# Shaping a minibinder for a rice cystatin

The target is the cystatin domain of cysteine proteinase inhibitor 1 from rice (Oryza sativa subsp. japonica).

Target sequence: GGVEPVGNENDLHLVDLARFAVTEHNKKANSLLEFEKLVSVKQQVVAGTLYYFTIEVKEGDAKKLYEAKVWEKPWMDFKELQEFKPVD

Starting minibinder, 66 residues: DEEEKLELVEEAYEAMREETMRELLAFVREKGLSRKEFRYYYREFERHMRAKRREMLEEAEEALEQ

Backbone model:
Amino acid sequence: GGVEPVGNENDLHLVDLARFAVTEHNKKANSLLEFEKLVSVKQQVVAGTLYYFTIEVKEGDAKKLYEAKVWEKPWMDFKELQEFKPVD
Amino acid sequence: DEEEKLELVEEAYEAMREETMRELLAFVREKGLSRKEFRYYYREFERHMRAKRREMLEEAEEALEQ
């Protein structure tokens, strides 16, 4: 199906996935973004779930928005950051 | 017609369910999961498949309402 809003940005599992996205980005990009807030979530059910997060992070003293794409297959303890980019 | 479209959805769902089950069982075999661990991941599998079925049926119903 298509991409659907989830509407539960306070869901602990979704927040944990968003934190994972920031942590993985920091490792890959050798950066120091600090997760601040999960702003919004959209999802697409595929083989697993493809989440489209909008995440507020802190870089130094500045707050910035990023979009992250995370693929999860919970039945096999799998998650993978597929995209992490700034919102302009 | 409506009945044919819904039958196609059920067939697609069952195919996805079978593929996802194969992934779960390969994971169980690879990690040597205990019965308790298997039950946890089986619940995750079922939760996912229920959400997938619901999404597919909602899409089919929306298409029929045009």

Every structure here is computed, and every verdict on binding is inferred from those structures rather than measured.

## The binder's second helix

Round 1 makes the edit His48→Asn in helix 2, and the result is predicted to bind worse than the starting design. An imidazole ring gives way to a smaller amide, but the model cannot reliably place either version on the target, so there are no contacts to explain the drop.

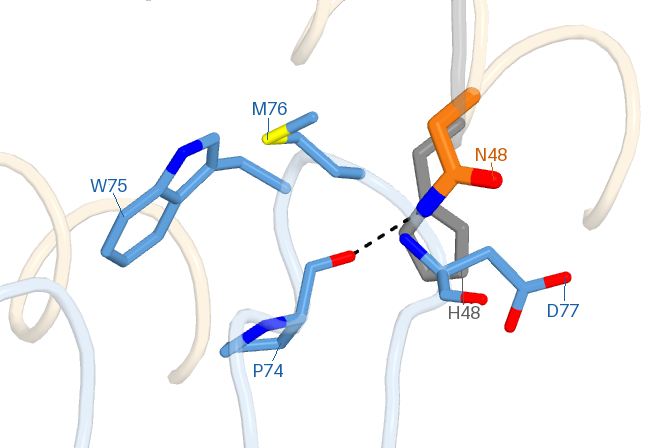
His48→Asn near target Pro74, Trp75, Met76 and Asp77, with the old binder laid onto the new pose, the old side chain in gray, the new one in orange and target residues in blue. In every panel, a dashed line is a polar contact in that particular model; a bond that most other predictions lack is treated as absent in the text.

Round 2 tries Glu59→Gln farther along the helix, and predicted binding is essentially unchanged. Removing this negative charge leaves the binder's placement uncertain, and the starting design remains the current lead.

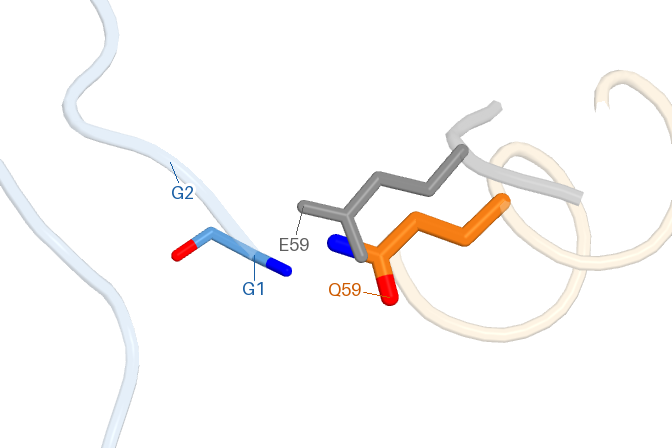
Glu59→Gln, shown with target Gly1 and Gly2.

Round 3 combines Phe45→Met, Lys52→Leu and Glu55→Ser, and the design comes out far ahead in the prediction. The binder now has a well-defined position. Its Met45 rests against Trp75 in a target loop, Leu52 sits against target Val45 and Val46, and Ser55 hydrogen-bonds to the backbone of target Gly1.

Leucine plausibly suits the nonpolar valines better than a charged lysine does, and a small serine may let the target's chain end come close. Because the edits arrive together, none can take the credit alone. All three carry forward in the current lead.

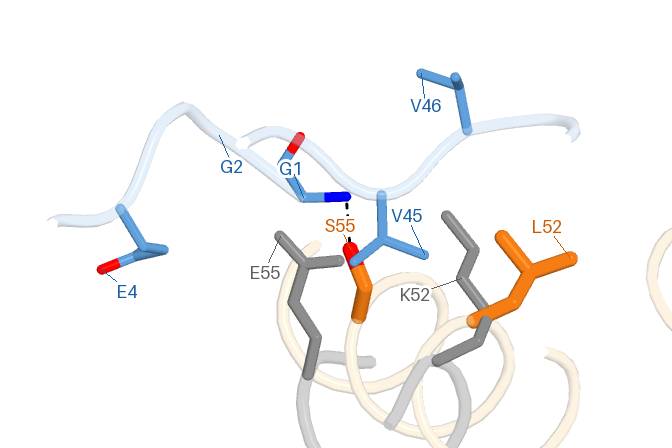
Glu55→Ser and Lys52→Leu with target Gly1, Gly2, Glu4, Val45 and Val46.

## Around the target's Trp75 loop

In round 4, Phe27→Glu in helix 1 leaves the design about as likely to bind, by the model. Phenylalanine lies against target Met76 and Asp77, whereas glutamate keeps only Met76. Other binder contacts shuffle: Leu24 loses target Trp75, for example, while Tyr41 picks up Met76. The ring seems dispensable here, but the edit offers no gain and is not kept.

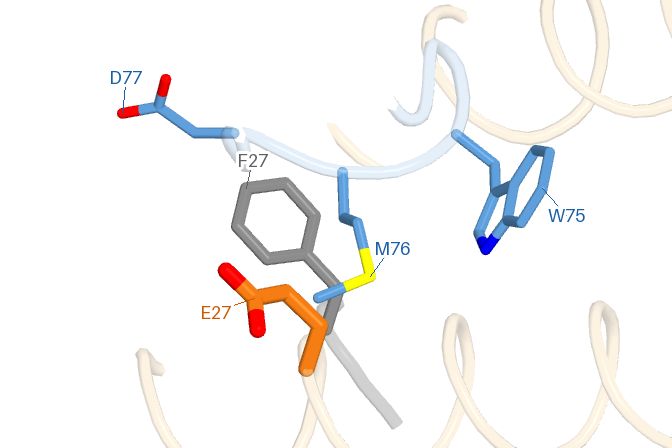
Phe27→Glu beside target Trp75, Met76 and Asp77.

Round 5 tests Tyr41→Asn in helix 2, which comes out level with the current lead in the prediction. Tyrosine leans on target Trp75 and Asp77. Asparagine gives up Asp77, stays against Trp75 and hydrogen-bonds to its backbone. Meanwhile, binder His48 trades its hydrogen bond to the target's Val46 backbone for one to Thr49, and binder Glu23 loses its bond to Trp75. Gains and losses may cancel, and Tyr41 stays.

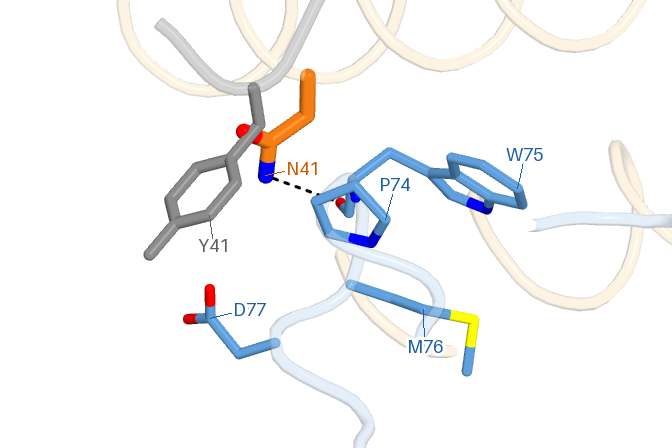
Tyr41→Asn with target Pro74, Trp75, Met76 and Asp77.

Round 6 brings Thr20→Trp to helix 1, and predicted binding is sharply reduced. The small threonine tucks against target Trp75, but with tryptophan the binder no longer has a dependable position at all. A likely reason is that the bulky indole takes up room the target's own tryptophan needs. The edit is dropped.

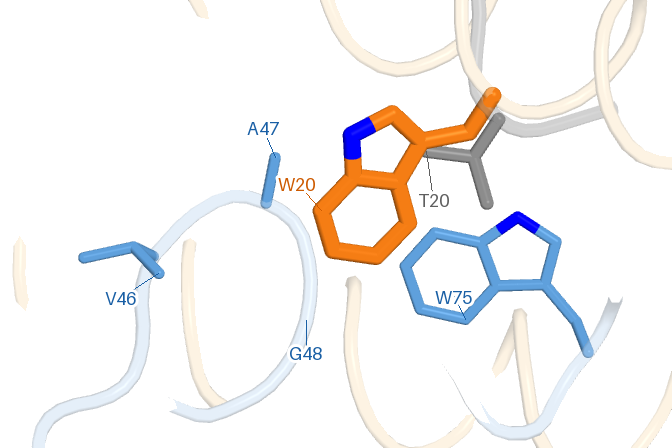
Thr20→Trp with target Val46, Ala47, Gly48 and Trp75.

## The target backbone from Val46 to Gly48

With His48→Leu in round 7, the binder is far less likely to bind, by the model. In the current lead, His48 bridges two target loops, hydrogen-bonding to the backbone of Val46 and Gly48 while nestling against Gly48 and Trp75. Leucine's side chain cannot form those bonds, and the model finds no convincing arrangement for the complex. This stretch of backbone appears to need a polar partner, so leucine goes no further.

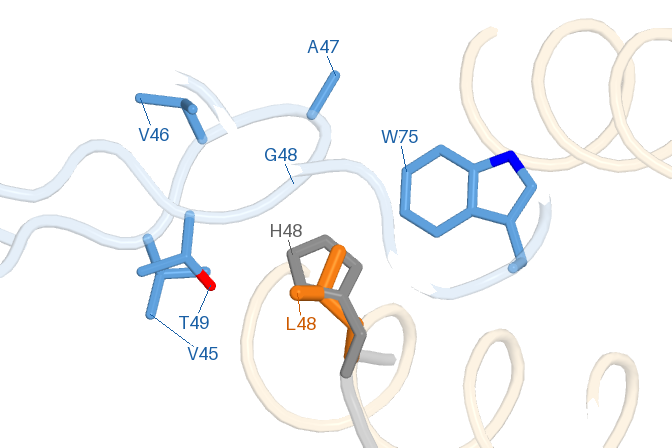
His48→Leu with target Val45 through Thr49 and Trp75.

Round 8 returns to His48→Asn, and this time the design is predicted to bind better. Asparagine preserves histidine's bonds to the Val46 and Gly48 backbone, along with its contacts to Gly48 and Trp75. Elsewhere, binder Tyr41 gains a hydrogen bond to target Asp77, and binder Met49 meets target Ala47.

The smaller amide may do the same polar job while letting its neighbors settle closer. The same edit came out behind in round 1, so its benefit seems to depend on the interface established in round 3. Asn48 joins the current lead.

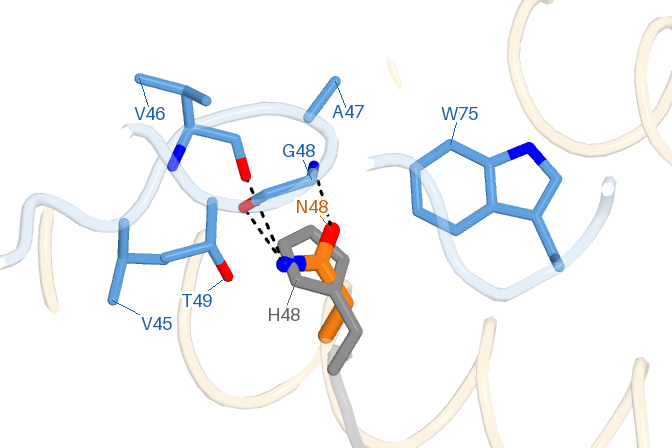
His48→Asn with target Val45 through Thr49 and Trp75.

## Facing target Lys73 through Asp77

Round 9 makes Glu23→Gln in helix 1 and comes out behind in the prediction. Glutamate forms a salt bridge with target Lys73, touches Met76 and hydrogen-bonds to Trp75. Glutamine, similar in size but neutral, keeps Met76 and Trp75 and lets go of Lys73. The missing charge pair is the simplest explanation, although binder Leu52 also slips off target Val45. Glu23 is retained.

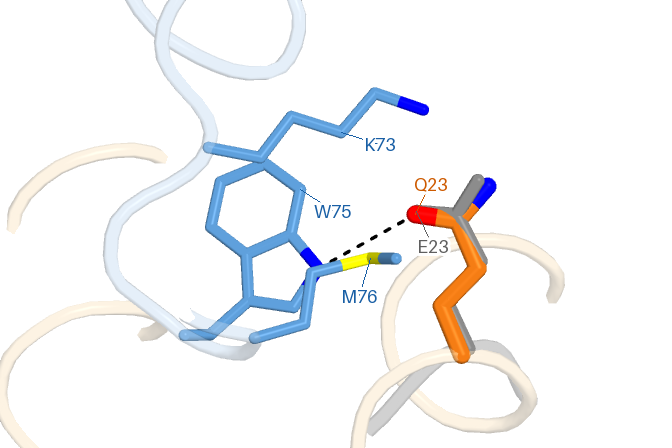
Glu23→Gln beside target Lys73, Trp75 and Met76.

After Phe27→Tyr in round 10, predicted binding is about the same. Either ring lies on target Met76 and Asp77, and the added hydroxyl hydrogen-bonds to Asp77. Losses elsewhere, including the bond from binder Glu23 to target Trp75, may offset that addition. The current lead keeps Phe27.

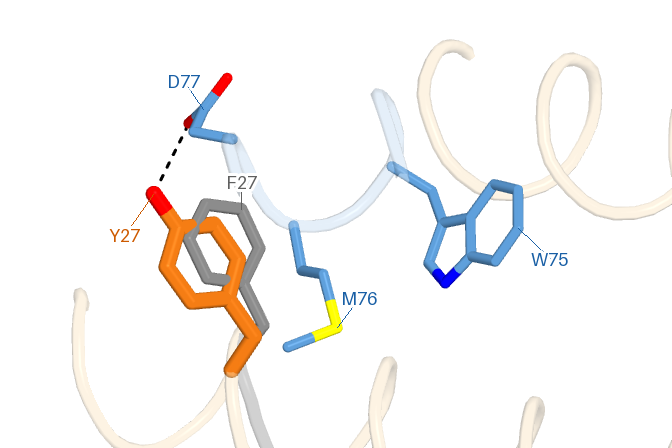
Phe27→Tyr with target Trp75, Met76 and Asp77.

Round 11 revisits Tyr41→Asn, and predicted binding is improved. The binder gives up tyrosine's hydrogen bond to target Asp77 for one to the Trp75 backbone, while staying in contact with that tryptophan. Binder Leu52 also reaches target Ala47, although Glu23 loses its bond to Trp75 and Glu44 eases away from target Pro74.

The only sequence difference from round 5, where this edit was neutral, is asparagine in place of histidine at binder position 48. The two asparagines may together allow a better fit against both target loops. Asn41 carries forward.

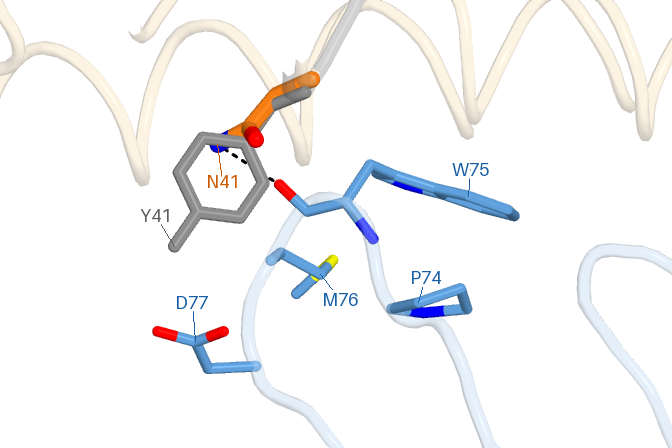
Tyr41→Asn beside target Pro74, Trp75, Met76 and Asp77.

## Across both binder helices

Round 12 tries Glu59→Asp in helix 2, with no real change in predicted binding. Glutamate only grazes target Gly1, while the shorter aspartate hydrogen-bonds to its backbone. A further bond to a probably flexible chain end may be worth little, and the edit is not adopted.

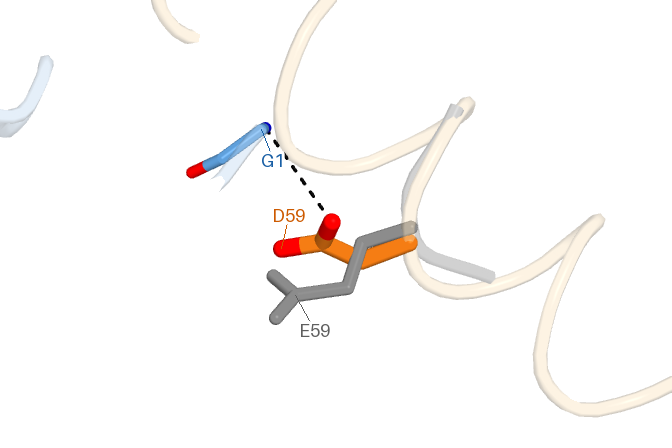
Glu59→Asp with target Gly1.

Val28→Ala, in round 13, ties with the current lead in the prediction. Neither side chain at this helix 1 position makes lasting contact with the target, which fits the result. Binder Leu52 loses touch with target Ala47 at no evident cost, and Val28 stays.

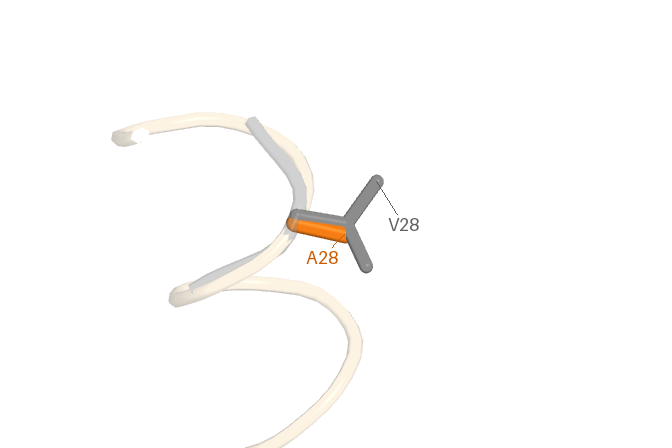
Val28→Ala, with no target residue close enough to be drawn.

Round 14 groups Met16→Ile and Phe27→Tyr in helix 1 with Met45→Phe in helix 2, and the design is predicted to bind worse. Position 16 only brushes target Ala47 in either form, Tyr27 again adds a hydrogen bond to target Asp77, and Phe45 meets target Trp75 as methionine does. Binder Glu59 gains a bond to target Gly1, while Leu52 loses Ala47.

These contacts do not clearly explain the decline. A rigid phenylalanine might fit Trp75 less comfortably than a flexible methionine, but no variant isolates that edit. All three are set aside.

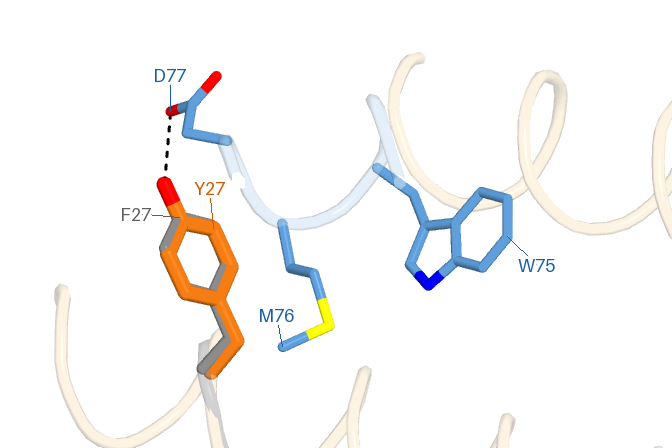
Phe27→Tyr beside target Trp75, Met76 and Asp77.

Round 15 places Glu44→Leu in helix 2, and the design is about equally likely to bind, by the model. Glutamate skims target Pro74 and Trp75, whereas leucine makes fuller contact with both. The extra nonpolar contact brings no clear benefit, so Glu44 remains.

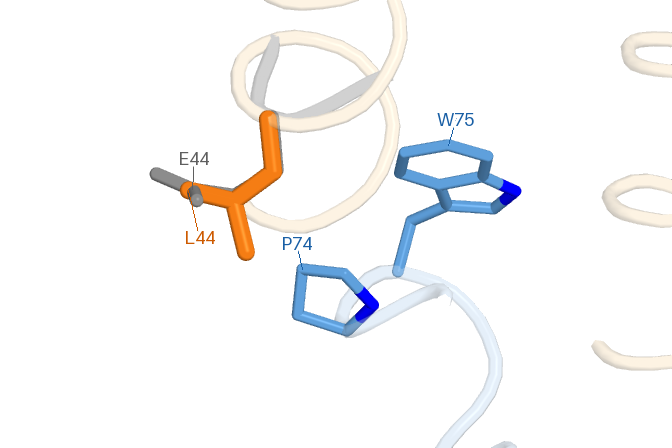
Glu44→Leu with target Pro74 and Trp75.

## The whole interface

The best design is the one from round 11, carrying Tyr41→Asn, Phe45→Met, His48→Asn, Lys52→Leu and Glu55→Ser. It is predicted to bind far better than the starting design, and its interface is modelled with confidence.

Final sequence: DEEEKLELVEEAYEAMREETMRELLAFVREKGLSRKEFRYNYREMERNMRALRRSMLEEAEEALEQ

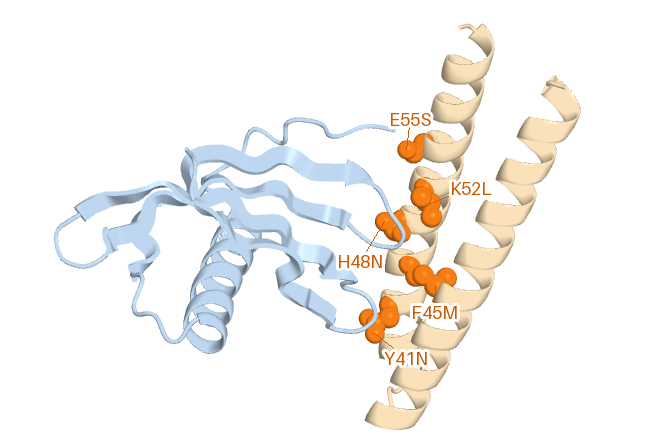
The final complex, with the target in pale blue, the binder in pale orange and side chains that differ from the start as orange spheres.

The predictions favor a binder that surrounds target Trp75, here with Thr20, Leu24, Asn41, Met45 and Asn48. They also favor compact polar side chains facing the target's backbone: Asn48 for Val46 and Gly48, and, once that is in place, Asn41 for Trp75. Nonpolar Met49, Ala51 and Leu52 cover the target's Val45 to Ala47 patch, while Ser55 bonds to Gly1, though Met45, Leu52 and Ser55 are supported only as a group. At binder position 23, a negative charge is preferred opposite target Lys73.

The changes to avoid, by the model, are a bulky ring at binder position 20, a nonpolar side chain at 48 and loss of the charge at 23. Positions 27, 28, 44 and 59 tolerate the single edits tried, and even where those edits add a contact, predicted binding is no better.